# Side-chain changes in a nanobody against an actinomycete sterol-binding protein

The target is a sterol-binding protein from Actinomycetes.

Target sequence: MADVEDVRAALDQVVATLDDVDDATRARIPDIAVAALVRDHSLAVAADLRGGRLTDVRDVDLVAFRAARLRLTMDSDVLLDLVEGRLSFGRAWARGRVKVDAHLRDLFLLRSFL

Starting nanobody, numbered sequentially along the chain: QVQLVESGGGSVQAGGSLRLSCAASGYTGGIHLMGWFRQAPGKEREGVAALLVQTRTTYYADSVKGRFTVSLDNAKNTVYLQMNSLKPEDTALYYCAAIVLPGYTGGRDVASDYWGQGTQVTVSA

Predicted structure:
Amino acid sequence: MADVEDVRAALDQVVATLDDVDDATRARIPDIAVAALVRDHSLAVAADLRGGRLTDVRDVDLVAFRAARLRLTMDSDVLLDLVEGRLSFGRAWARGRVKVDAHLRDLFLLRSFL
Amino acid sequence: QVQLVESGGGSVQAGGSLRLSCAASGYTGGIHLMGWFRQAPGKEREGVAALLVQTRTTYYADSVKGRFTVSLDNAKNTVYLQMNSLKPEDTALYYCAAIVLPGYTGGRDVASDYWGQGTQVTVSA
């Protein structure tokens, strides 16, 4: 279980990583509102993915998290593994280490991150 | 090359049942997600049901919940759509779709989606 400072740094790194993608990759990234729950910290964060960048990143309560159309749930060690490149998002989702709750249309849009 | 081959479409009266099949072949990576979309004339293609291959987690459109069941025969890499209590509004061309992973661990690998040719389902009143 990572401490909260490591979790916050990892979330910041996700934002930074998306800011650095090349134009071709950015063009494939869908526009979508997303929320994430780091389950072992009860920490929920929402953002808007727009033009391949995460904007309006904010803490949300669990009611707001459950209302989001795209919801990702993971433990803190999974988040760190993803950010540090030890685990791909596709593998994490496929193996149930990240729970993905989404409308069917949005599920296939997520191929851009696999 | 990945190929998705659908079968099982046809015509039925309202209240009837059909079972669609989609067999996948020609892939070198793992199949991540398999599912069904449909498109009625003059309408946008919409998702119907999908299944995450490794965990068997299922996803359904609200309009088909309780009536349709998606399932997988992993030995044959075949996904099924059991459609019960069919209604005229279920009339559409049904497409099988799959997301295939490249087969290696790595954050840079890009999954690809593949689509079948579609199979017609017609439900008469």

All structures and binding effects described here are predicted by computation, and none has been measured in a laboratory.

Design 1. L52G in CDR2 and L101Y in CDR3 together lower predicted affinity sharply relative to the starting nanobody. Binder L52 packs against the helical target residues W93 and A94, and glycine has no side chain to keep that contact. The tyrosine at 101 lies against target G90, whereas the leucine rests on the target's last residue, L114. Either loss of nonpolar packing could be responsible.

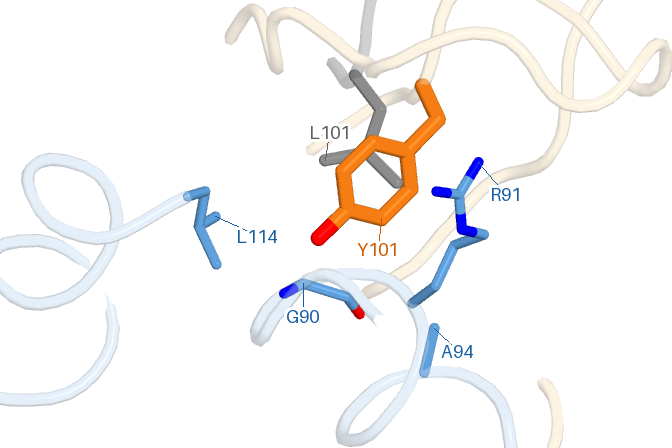
L101Y with target G90, R91, A94 and L114; in all close-ups the old side chain is gray, the new one orange and the target's residues blue. Here and below, any dashes link polar atoms that lie close in one sampled model; a bond that most other predictions lack is treated as absent in the text.

Design 2. Y59F in CDR2 with G107E in CDR3 is predicted to be very damaging. In the starting nanobody, Y59 hydrogen-bonds to the backbone of target V100, in a strand, and packs against target L104 and L107. Phenylalanine keeps the ring but lacks the hydroxyl, and the variant has no reliable bound structure. The hydroxyl may matter, although replacing binder G107, which has no lasting target contact, could also disturb CDR3.

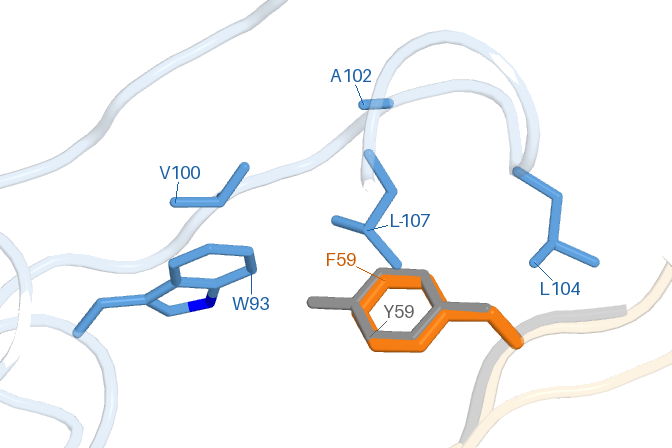
Y59F with target W93, V100, A102, L104 and L107.

Design 3. With Y59K and G107A, predicted affinity decreases from that of the start. The lysine hydrogen-bonds to the backbone of target A102 and lies along H103 and L104, giving up the tyrosine's contacts with V100 and L107. Binder residue 107 still makes no steady contact, while binder A111 gains packing against target R111. A flexible lysine appears to be an incomplete substitute for the ring.

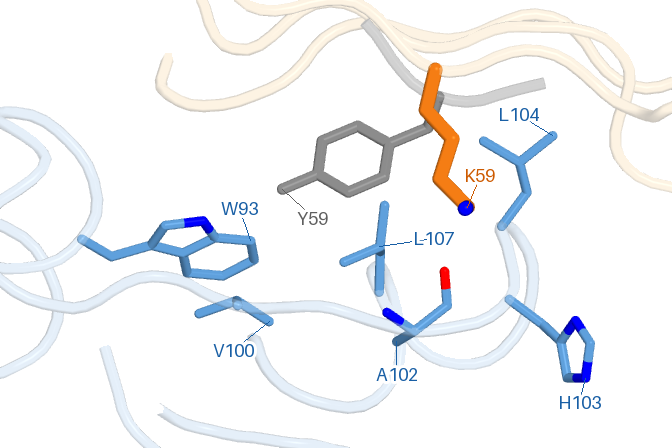
Y59K with target V100, A102, H103, L104 and L107.

Design 4. The CDR1 pair H32S and L33H is computed to be highly unfavorable. Binder H32 normally covers target W93, A94 and L114, and L33 meets target F108. After the changes, the nanobody cannot be placed on the target with confidence. Serine is probably too small for the first patch and histidine may be too polar for the second, but their effects are not separated.

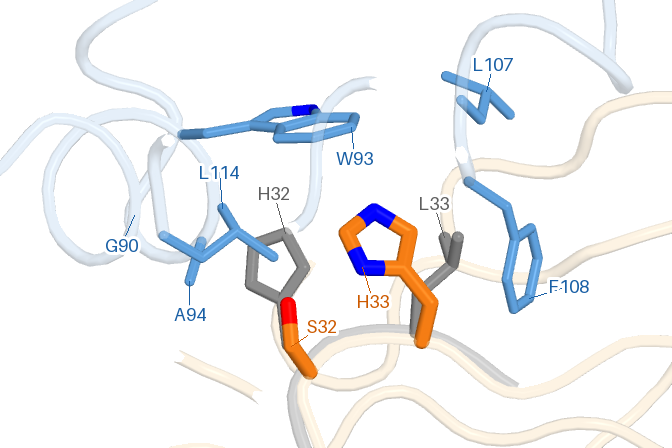
H32S and L33H with target W93, A94, F108 and L114.

Design 5. Y59R, combined with G106H in CDR3, is predicted to be damaging. Arginine preserves the hydrogen bond to the target V100 backbone but loses the packing on L104 and L107. Binder position 106 has no stable contact as either residue. The result suggests that the hydrogen bond is not enough without nonpolar contact with the target leucines.

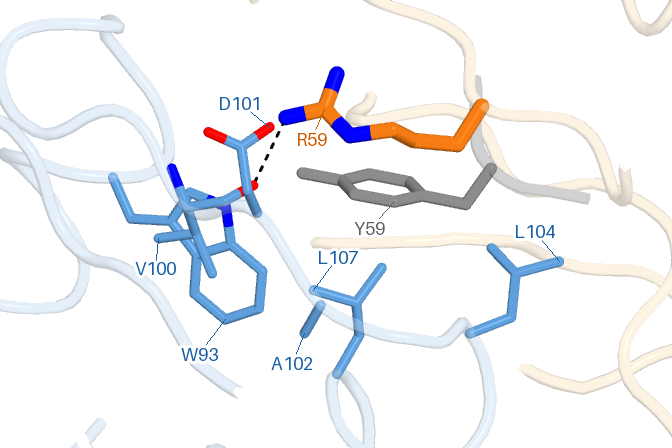
Y59R with target V100, L104 and L107.

Design 6. T55G in CDR2 and D113Y in CDR3 are predicted to be tolerated, with no clear gain. Binder T55 only grazes target A94, R95 and G96, whereas the glycine forms a backbone-to-backbone hydrogen bond with A94. The tyrosine still packs against target R111 but lacks the aspartate's salt bridge, and binder H32 gains contact with target G90. The salt bridge may be dispensable, or the gains may offset its loss. Neither change is kept.

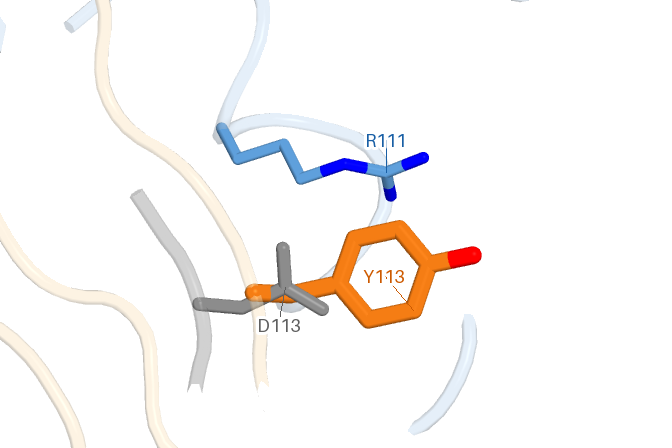
D113Y with target R111.

Design 7. Predicted affinity is essentially unchanged by G29S and H32F in CDR1. Binder position 29 has no persistent contact before or after, and phenylalanine covers the same target residues as histidine: W93, A94 and L114. This suggests that a ring matters more here than histidine's polar atoms. Binder P102 also gains packing on target L114, and binder Y104 a hydrogen bond to target R91, without net benefit. The start remains the best design so far.

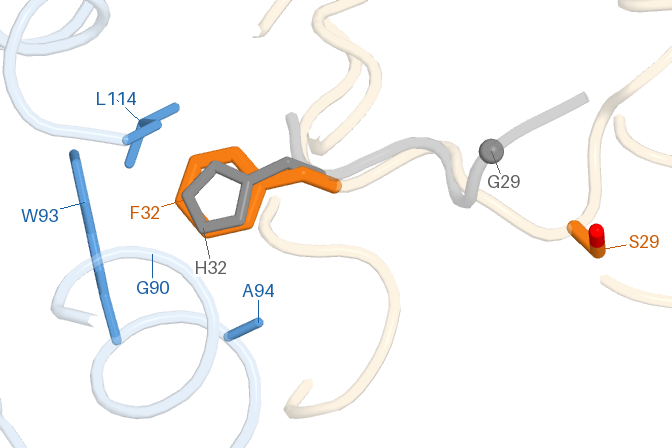
H32F and G29S with target G90, W93, A94 and L114.

Design 8. Two CDR2 changes, T55Y and Y59I, produce a large decrease in predicted affinity. No dependable binding pose emerges, so the explanation rests on the original contacts. Isoleucine is nonpolar, but its side chain cannot reproduce the hydrogen bond from Y59 to target V100. A bulky tyrosine at 55 might also crowd target A94, R95 and G96, which the threonine only brushes.

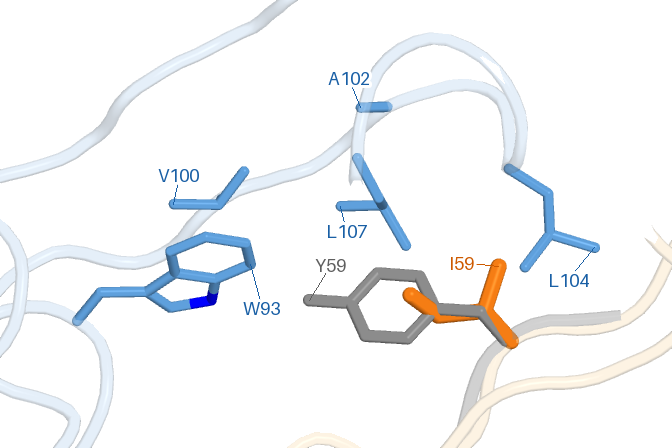
Y59I, laid onto the earlier design's pose, with target V100, L104 and L107.

Design 9. I99Q with L101F, both in CDR3, is computed to be unfavorable. Glutamine keeps the isoleucine's contacts with target F108 and R111, though with a more polar side chain. Like the tyrosine in design 1, the phenylalanine leaves target L114 for G90. Binder Y59 loses target L104, and binder A97 loses F108. Binder D109 gains a hydrogen bond to target S88 and a salt bridge with R91, which apparently do not make up for the lost packing.

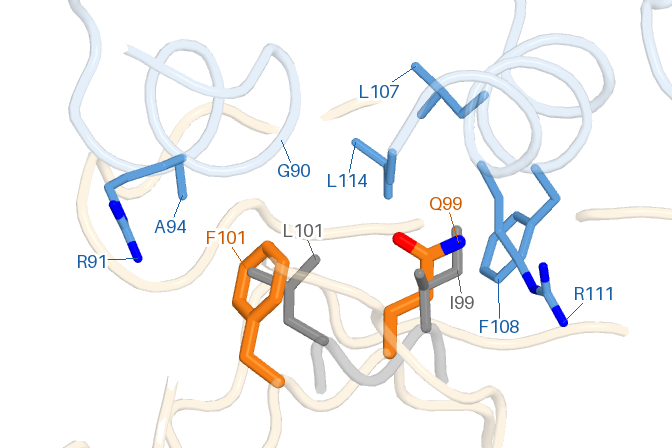
I99Q and L101F with target G90, F108, R111 and L114.

Design 10. The CDR3 changes G103L and A111T are predicted to be severely damaging. Binder residue 103 only skims target R91 in either form. Binder A111 packs against target L114, but the threonine is only loosely in touch with R111, S112 and L114. Binder L101 also loses L114, while D109 gains a hydrogen bond to target S88. The branched threonine may fit poorly, or the loss of glycine may reshape the loop.

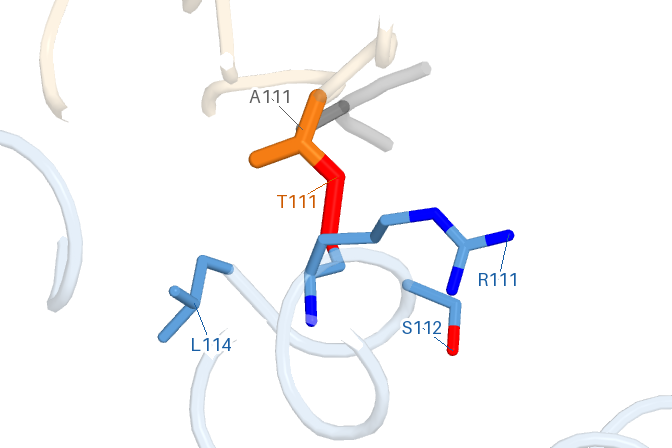
A111T with target R111, S112 and L114.

Design 11. With Q54E in CDR2 and D113L in CDR3, predicted affinity increases over the start. Glutamate keeps the glutamine's packing on target A94 and adds a salt bridge with R95. Leucine gives up the salt bridge with target R111 but packs against both R111 and F108, and binder A50 now meets F108 too. Charge pairing at R95 and fuller coverage of F108 are both plausible contributors. This becomes the best design so far, and both changes are carried forward.

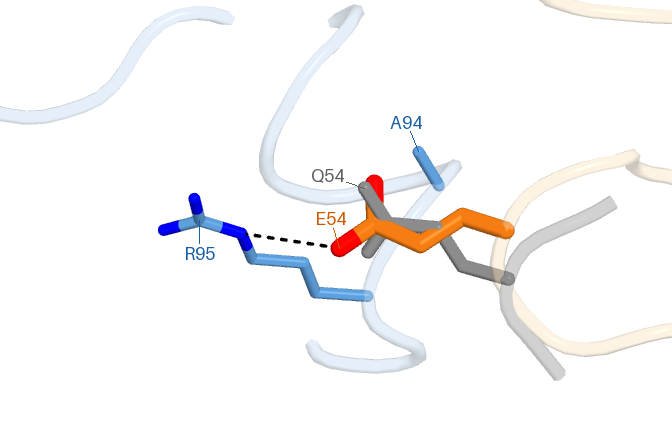
Q54E with target A94 and R95.

Design 12. L33V in CDR1 and L113W in CDR3 are computed to be strongly unfavorable compared with design 11. There, binder L33 packs against target L107 and F108, and binder L113 against F108 and R111. The variant yields no credible complex. Valine may be too short and tryptophan too large, so both changes could disrupt the fit around F108 despite remaining hydrophobic.

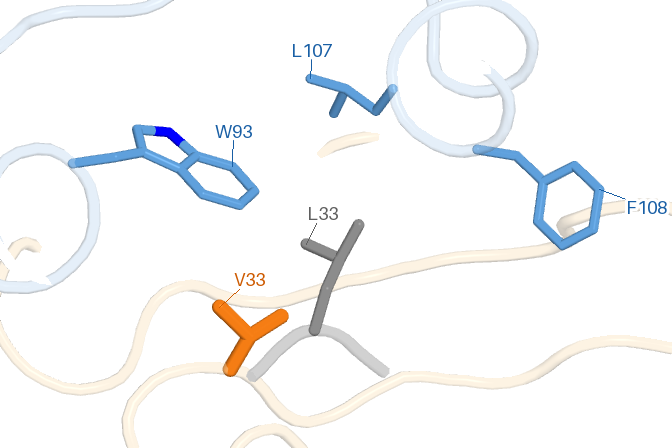
L33V with target W93, L107 and F108.

Design 13. Predicted affinity falls steeply when E54L and A111M are added to design 11. Leucine packs on target A94 and R95 but cannot form the salt bridge. Methionine extends beyond target L114 to G90 and R111. Meanwhile, binder H32 loses target L114, L33 loses L107, and Y59 loses a hydrogen bond to W93. Binder L52 gains target A94, and D109 engages S88 and R91. The longer residue at 111 may shift the interface, compounding the lost charge pair.

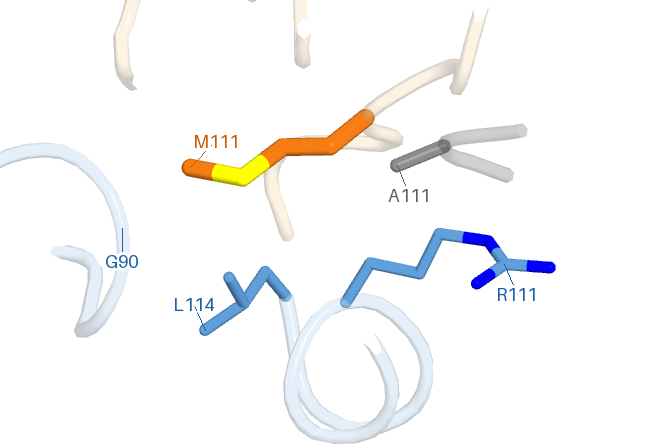
A111M with target G90, R111 and L114.

Design 14. A50S in CDR2 with V110L in CDR3 is predicted to be damaging relative to design 11. Serine contacts target F108 as alanine does, and leucine packs against target R28, which the valine hardly reaches. The contacts alone do not explain the decrease. One possibility is the cost of placing a hydroxyl against a nonpolar ring.

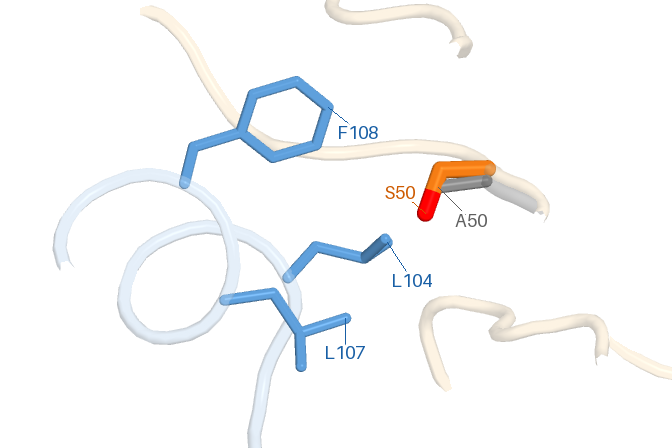
A50S with target L104, L107 and F108.

Design 15. The CDR2 changes T55S and T57I are predicted to be advantageous over design 11. Serine retains the threonine's packing on target R95 and hydrogen-bonds to the A94 backbone through both its own backbone and its hydroxyl. Isoleucine makes only slight contact with target G96, where T57 makes no steady contact. The smaller residue at 55 may let the loop approach the helix more closely, though its effect is not isolated. Both changes are kept in the new best design so far.

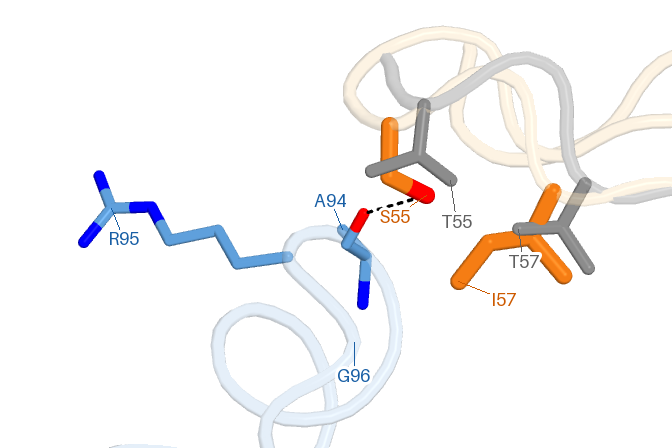
T55S and T57I with target A94, R95 and G96.

Design 16. L52W in CDR2 and I99H in CDR3 greatly reduce predicted affinity from design 15. Tryptophan spreads from target W93 to A94 and R111. Histidine keeps contact with target F108 and R111 and adds hydrogen bonds to the F108 backbone and S112. However, binder H32 leaves target G90, W93 and A94 and hydrogen-bonds to R111, while binder D109 meets S88 and R91. The larger rings seem to displace H32, at a cost the new contacts do not repay.

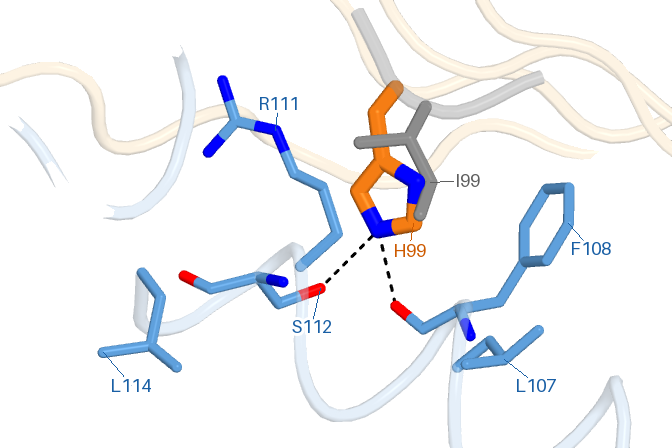
I99H with target F108, R111 and S112.

Design 17. Against design 15, S55G with L113R is computed to be unfavorable. Glycine keeps the backbone hydrogen bond to target A94 but loses the hydroxyl's bond and the packing on R95. Arginine still lies against target F108 and R111, but brings its positive charge close to that of R111. Binder A50 loses F108, while Y59 gains packing on target V100. Both charge repulsion and the missing serine contacts may contribute.

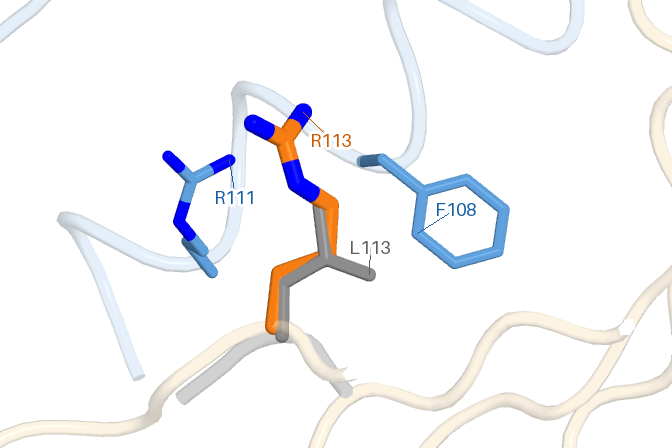
L113R with target F108 and R111.

Design 18. S55D and Y59N are predicted to be highly damaging to design 15, and the bound arrangement becomes uncertain. Asparagine is probably too short to replace Y59, which hydrogen-bonds to target W93 and the V100 backbone while packing on L104 and L107. Aspartate, unlike serine, has no hydroxyl to donate a hydrogen bond to the target A94 backbone.

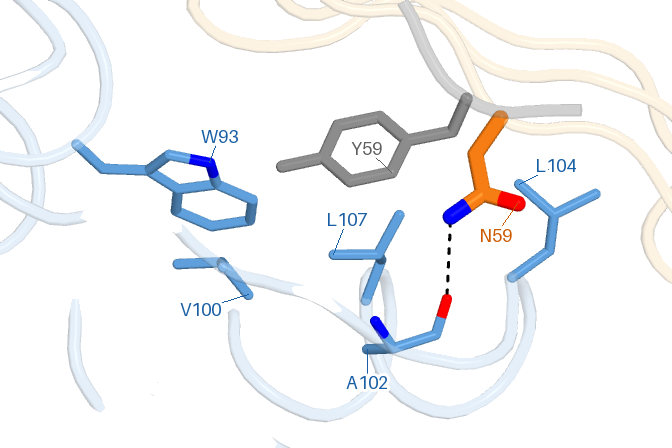
Y59N with target W93, V100, L104 and L107.

The best design overall is design 15, which carries Q54E, T55S, T57I and D113L. Its interface is modelled with confidence, and its predicted affinity is much higher than that of the start.

Final sequence: QVQLVESGGGSVQAGGSLRLSCAASGYTGGIHLMGWFRQAPGKEREGVAALLVESRITYYADSVKGRFTVSLDNAKNTVYLQMNSLKPEDTALYYCAAIVLPGYTGGRDVASLYWGQGTQVTVSA

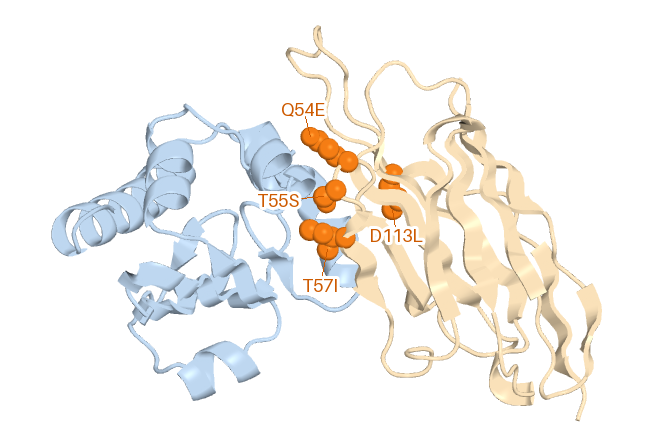
The final complex, with the target in pale blue, the binder in pale orange and the side chains that differ from the start as orange spheres.

The predictions favor a close nonpolar fit around target F108, supplied by binder L33, A50, A97, I99, L113 and framework F37. Target W93 and A94 suit a ring at binder 32, either histidine or phenylalanine, with leucine at 52 beside W93. Target L114 is best served by L101 and a small A111. Tyrosine is preferred at 59, where it combines hydrogen bonding with packing on target L104 and L107; every design that replaces it is predicted to bind less well. Near target A94 and R95, the favored residues are a negatively charged glutamate at 54 and a small hydrogen-bonding serine at 55.

The predictions argue against polar replacements around target F108, positive charge beside target R111, aromatic residues at binder 101, and extra bulk at binder 52 or 111. New polar contacts generally do not compensate for disturbed packing. Because every design pairs two changes, these preferences for individual positions remain inferences.